How does a small helical protein grip a surface where positive charges sit right beside greasy side chains? This site on a DUF1569 domain-containing protein mixes lysines and arginines with phenylalanines and a methionine, so a binder must deal with both kinds of chemistry at once.

Target sequence: MKSIFEKNIREAVIERINLLHEDSDALWGKMTVTQMVRHCILCEQYYQGSIKVKRSFLGRMFGQNAIKGILKDETTSFGKNAPTSSVFIVNEDIHDLEMEKRNWKLLIEKYETFEKDTFVHWFFGRMSRAQLGQFIYKHCNHHLKQFGA

Starting minibinder, 94 residues: LTEEDKNLTIPEIIANFRKDYTEMITENRDAAKLMKKMFKADLKKAKESGSEEEVERVIKFHGQSAVELVLEVVAEKKDKTEEFKEMLKVAAAR

The two are predicted to dock like this:
């Protein structure tokens, strides 16, 4: 499975981010392209420890079974009812797409020095480094595909 | 570390750790209690169905879930302890 911790995967993600432009339209959902990039920035910041999210009580009970389903193979997508935290919801208008793309690419590059062995996700709970790398890539890929990239 | 974490005083770091660690322990205990209640209810339904296969499935599923909860608690304790140590290190270096 593809992982954000692999250099060639990060390079490919960065090239796909470069394909996004102001006229990119969502194939599904209500976000603008700039809101999607900001949403992804918030998620990267969370995985890298710059943002904290309180654990979901439902996540403590059901998160491990849910993550096994999501990471079953490369073809399994995020469901329509994927767990959401308000921390990651973007409602404001954001006007500088190129600055947001640059910020996202810098965060993708920072995964080169990411060294934690485990991660406790606010909903899914415990992830190994391998699971986290696959999860982050799958999330990036989901939103890039959302906008035709 | 968040930007807020980097600016905390040592007394604040200690107080926050005590609060967060206690809350984490309490929430995990409460989750385990609910999972045990769910197991008992599921097992009762499985036995009432008359299906030995369903009873086996319920036992296996809930046993696996209990193991996963223990592993998560261990990981969560480690994460909070390592974060606490790092915050103290950063505060001491200022």

All structures and binding effects here are computed, not measured, and may be mistaken. Each round makes one edit to the template, the best design so far, and the edit is carried forward only if the variant scores above it.

Round 1 tries A31Y in the binder's second helix, where Ala31 rests against the target's Phe57. Predicted affinity decreases sharply. The variant has no reliable binding arrangement, so its contacts cannot be read. A likely explanation is that alanine's methyl group lets the helix lie close to the target, leaving no room for a tyrosine ring.

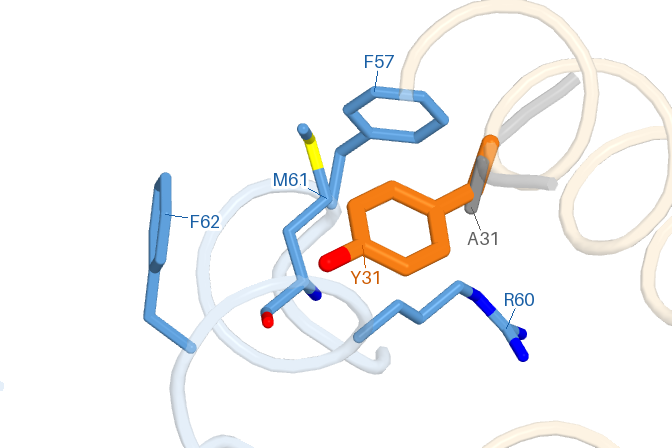
A31Y laid onto the template's pose, with the old side chain gray, the new one orange, and target Phe57, Arg60, Met61 and Phe62 blue. Dashes in these pictures mark polar contacts in a single prediction; the text goes by what most predictions agree on, which may be fewer bonds.

One helical turn away, binder Glu27 forms salt bridges with target Lys54 and Arg60 and also lies against that arginine. Round 2 tests E27I, which scores far below the template. No convincing complex emerges, probably because a branched hydrocarbon cannot replace a carboxylate that pairs with two positive charges.

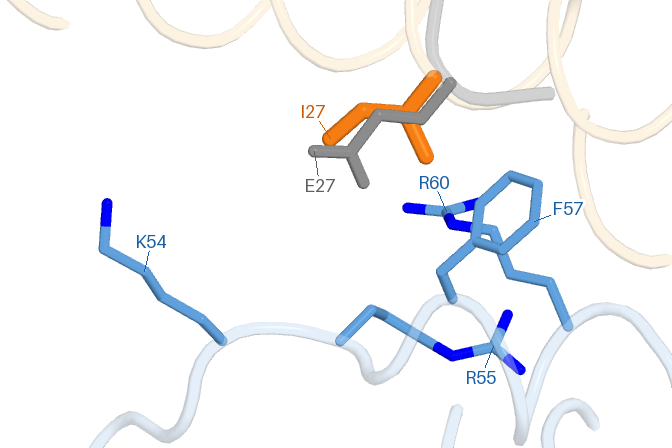
E27I with target Lys54, Arg55, Phe57 and Arg60.

In round 3, D5E lengthens an acid in the binder's first helix that pairs with target Lys52. Computed binding is essentially unchanged, and the template keeps Asp5. Glutamate makes the same salt bridge, suggesting that the flexible lysine accommodates either length.

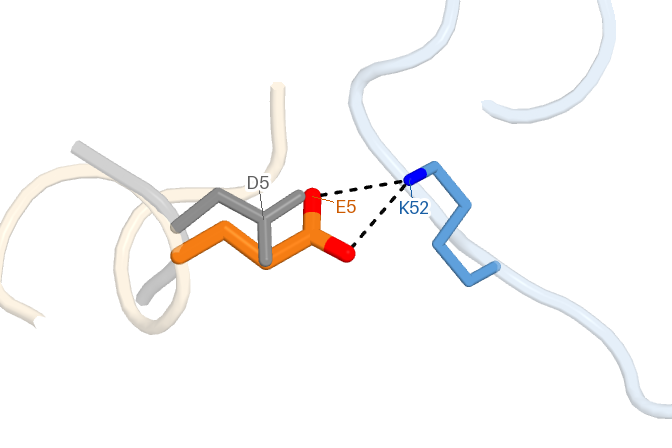
D5E beside target Lys52.

Round 4 makes M38F in the second helix, where binder Met38 touches target Phe62. Computed binding goes down steeply. The new ring meets target Met61 instead, and other contacts disappear, including that of binder Ala31 with target Phe57. Both side chains are hydrophobic, but a rigid ring may be unable to settle where a flexible methionine does.

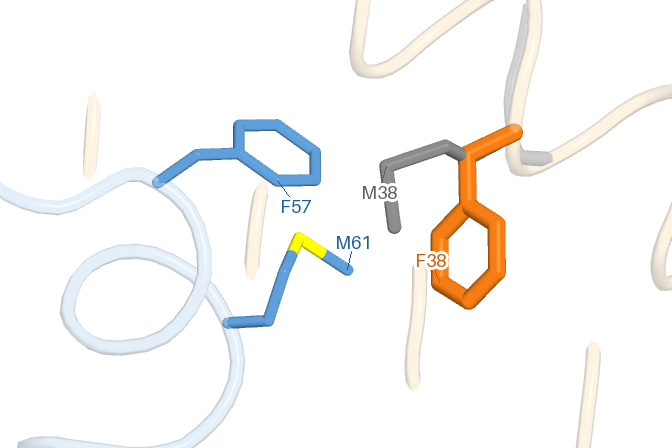
M38F with target Phe57 and Met61, the old binder laid onto the new pose.

In the binder's third helix, Glu68 leans on target Gln64 and forms salt bridges with target Lys68 and Arg126. With E68H, in round 5, predicted affinity decreases greatly. Histidine still touches that glutamine and hydrogen-bonds to target Asn65 and Lys68, but both bridges go. Binder Glu76 and Glu83 also lose salt bridges, while Asp79 gains one. The new contacts apparently cannot make up for removing a negative charge here.

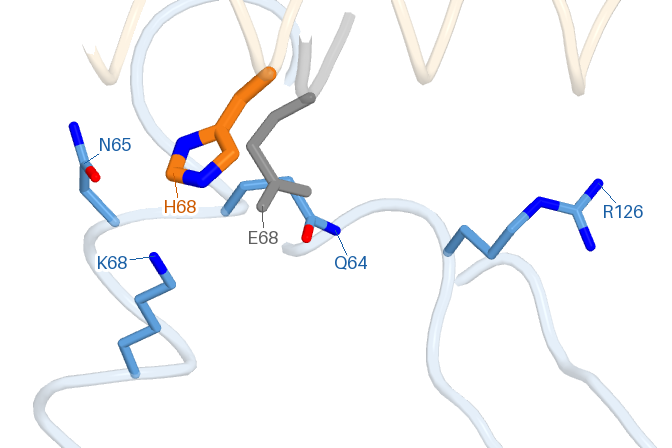
E68H among target Gln64, Asn65, Lys68 and Arg126.

Round 6 returns to binder Glu27, the partner of target Lys54 and Arg60, with E27T. The variant scores far below the template and cannot be placed on the target with confidence. Since polar threonine fares as poorly as isoleucine, the position seems to need glutamate's charge, its reach, or both.

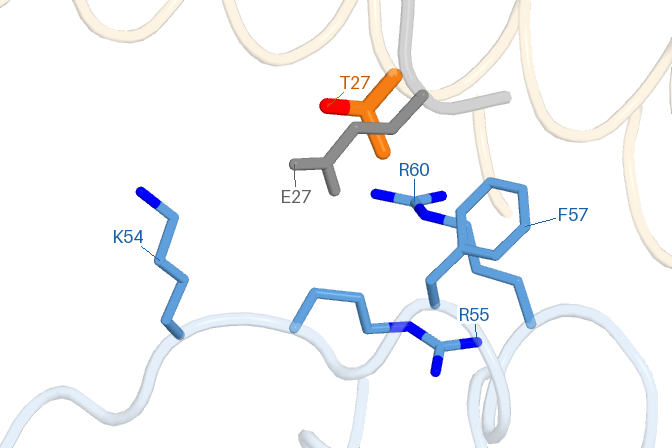
E27T with target Lys54, Arg55, Phe57 and Arg60.

E83G, in round 7, removes a third-helix side chain that forms a salt bridge with target Lys52. Computed binding goes down. Glycine makes no lasting contact, and the binder shifts, separating its Asp5 from target Lys52 and its Glu23 from target Lys54 while gaining some packing along the second helix. The glutamate may help hold the binder in register, and glycine may also loosen the helix.

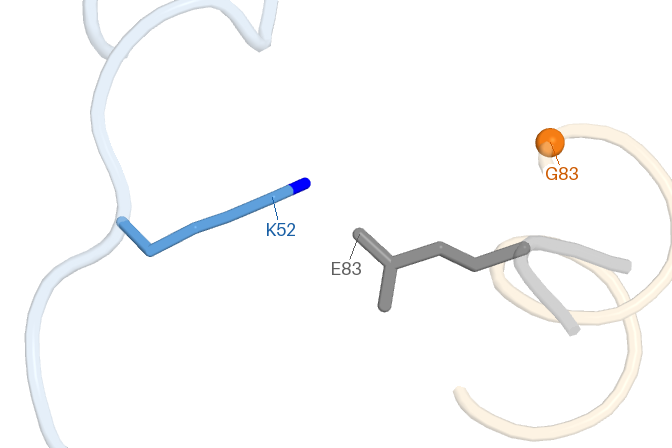
E83G near target Lys52.

Round 8 tries E68D, shortening the binder acid that contacts target Gln64, Lys68 and Arg126. Predicted affinity increases, and this variant becomes the template. Aspartate keeps the glutamine contact and the lysine bridge but loses the arginine bridge, so the contacts alone do not explain the gain. Unlike histidine it preserves the negative charge, and its shorter chain may give up less freedom on binding.

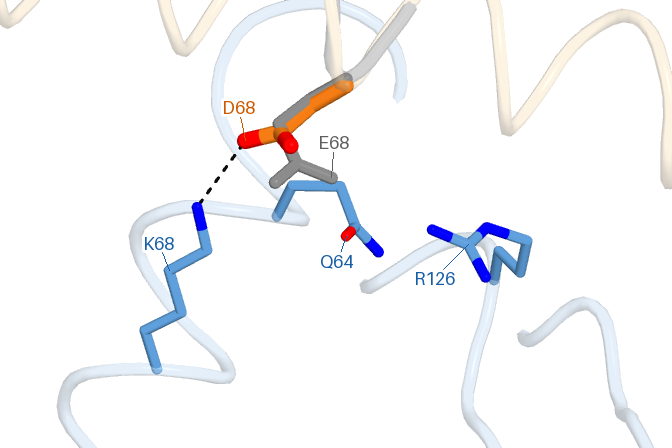
E68D with target Gln64, Lys68 and Arg126.

The binder's own Gln64, in the third helix, only grazes target Lys68. Round 9 makes Q64N, which scores about level with the template and is not kept. Asparagine has no persistent partner, although binder Glu27 regains a bridge to target Lys54 that the current template lacks. This peripheral position appears to contribute little with either amide.

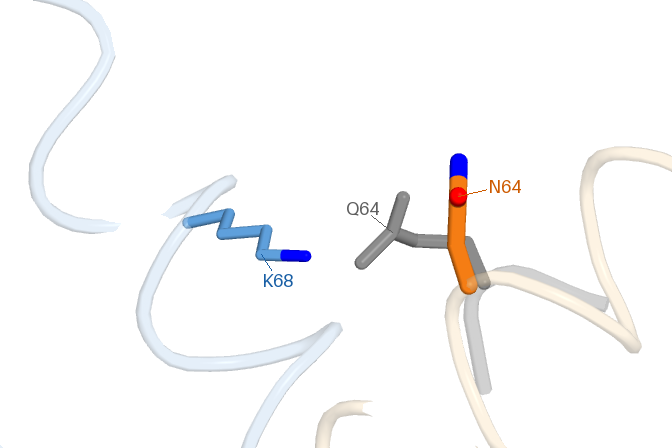
Binder edit Q64N near target Lys68.

Round 10 introduces L69F where binder Leu69, also in the third helix, lightly brushes target Arg60. The result is a large decrease in predicted affinity. Phenylalanine does lie against the arginine, but binder Thr2 loses target Ile51 and Lys52, and binder Leu71 loses target Arg126. Making room for the ring plausibly disturbs more than it adds.

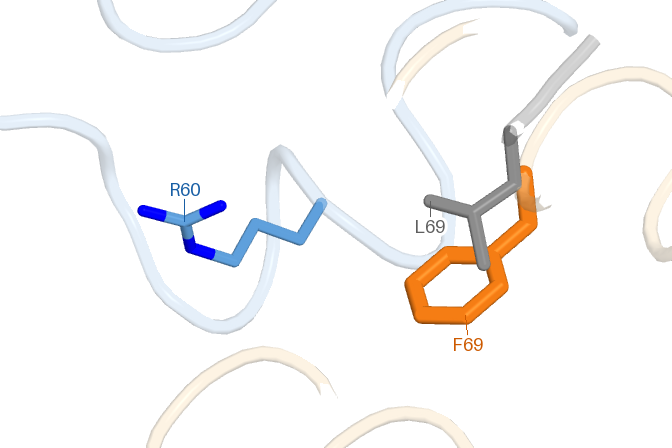
L69F beside target Arg60.

Farther along that helix, binder Asp79 makes only glancing contact with target Val120. Round 11 tests D79W, and computed binding goes down a long way. No dependable pose is found. Tryptophan may be too bulky for this spot, and it also removes an acid from a binder facing a positive surface.

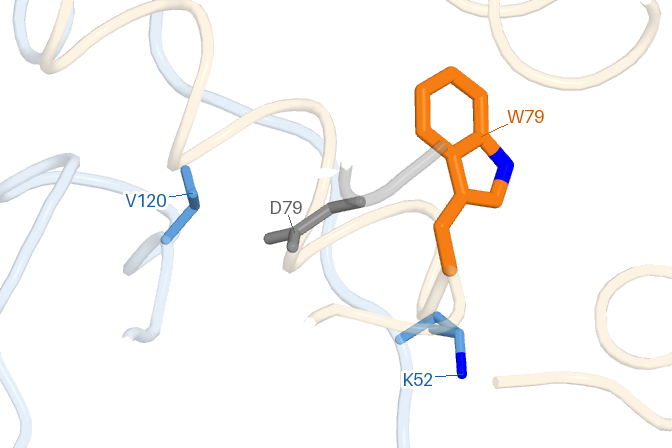
D79W laid onto the template's pose, with target Lys52 and Val120.

Round 12 applies T2S to the binder's opening loop, where Thr2 nestles against target Ser50, Ile51 and Lys52. This variant scores below the template. Serine holds no steady contact, and the return of the bridge from binder Glu27 to target Lys54 does not compensate. Both residues carry a hydroxyl, so threonine's extra methyl group probably supplies the packing.

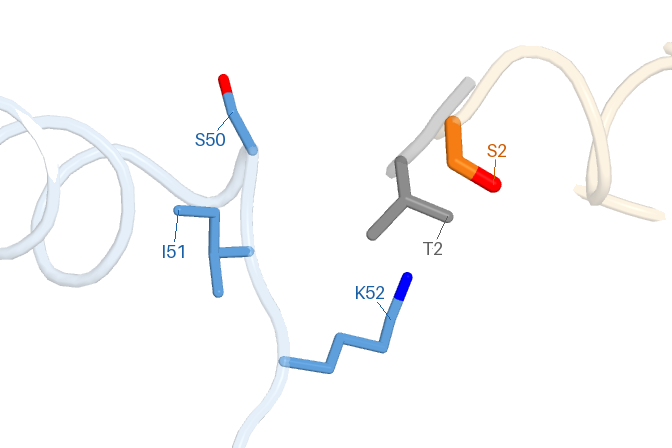
T2S with target Ser50, Ile51 and Lys52.

In round 13, L69E places an acid where binder Leu69 skims target Arg60. Predicted affinity decreases sharply, and the complex is too uncertain to show whether a salt bridge forms. Another carboxylate may be repelled by the binder's neighboring Asp68 and Glu72. Taken with L69F, the result suggests that a moderately sized aliphatic side chain fits best.

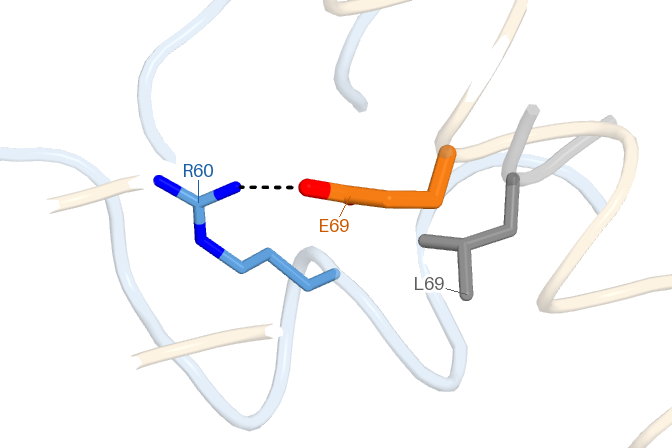
L69E beside target Arg60.

Round 14 makes A75K in the third helix, where binder Ala75 sits against target Arg126. The variant scores far below the template, with no well-defined placement on the target. Lysine brings both length and positive charge next to an arginine, so crowding and repulsion are each plausible causes.

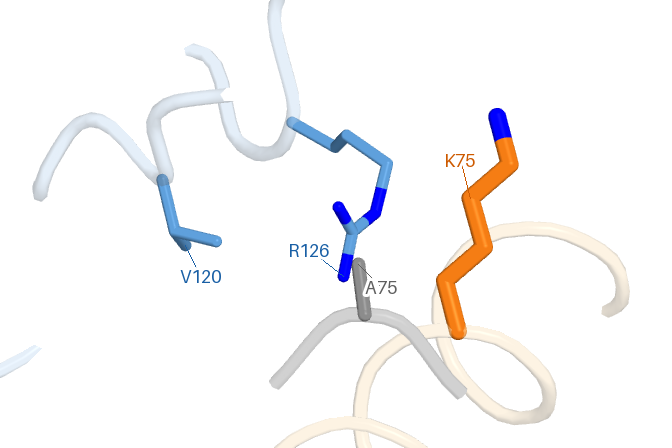
A75K with target Val120 and Arg126.

Binder Glu72, one turn away, forms a salt bridge with target Arg55, touches target Gly125 and Arg126, and hydrogen-bonds to the latter's backbone. Round 15 tries E72D. Computed binding goes up, and the edit joins the template. Aspartate keeps the backbone hydrogen bond, moves its salt bridge to Arg126, and both touches and hydrogen-bonds to target Gln64. Binder Asp68 now also pairs with Arg126, and binder Leu69 settles against target Arg60, though binder Asn28 loses its hydrogen bond to that residue. The shorter acid may let this helix sit more snugly.

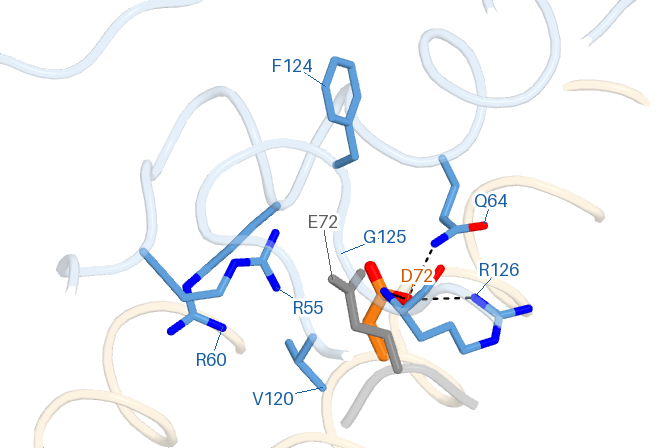
E72D among target Arg55, Arg60, Gln64, Gly125 and Arg126.

The best design overall is E68D+E72D, which scores far above the start and has a confidently predicted interface.

Its sequence: LTEEDKNLTIPEIIANFRKDYTEMITENRDAAKLMKKMFKADLKKAKESGSEEEVERVIKFHGQSAVDLVLDVVAEKKDKTEEFKEMLKVAAAR

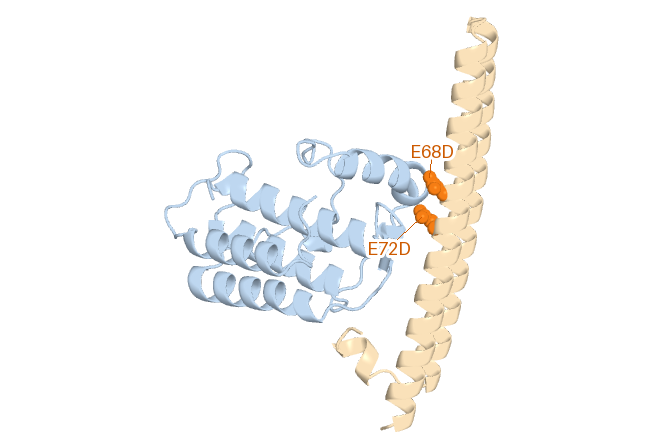
The whole complex, with the target pale blue, the binder pale orange, and the side chains changed by E68D+E72D as orange spheres.

The predictions favor a binder that meets this target's positive charges with carefully placed acids. Binder Glu23 and Glu27 pair with target Lys54, binder Glu27 and Glu76 with target Arg60, and binder Asp5 and Glu83 with target Lys52. Binder Glu76 also reaches target Arg55, and binder Asp79 meets target Lys116. The preferred length depends on the position: aspartate is favored over glutamate at binder positions 68 and 72, facing target Gln64 and Arg126, while either serves at position 5.

For the target's hydrophobic patch of Phe57, Met61 and Phe62, the modelled interface uses small or flexible nonpolar side chains: binder Ala31, Leu34, Met35 and Met38. Elsewhere on the binder, the predictions favor keeping Thr2, Leu69 and Ala75. They disfavor aromatic rings at 31, 38, 69 and 79, removal of the acids at 27, 68 and 83, and lysine at 75. They also disfavor an extra acid at 69, so a nearby target arginine is not reason enough to add a negative charge.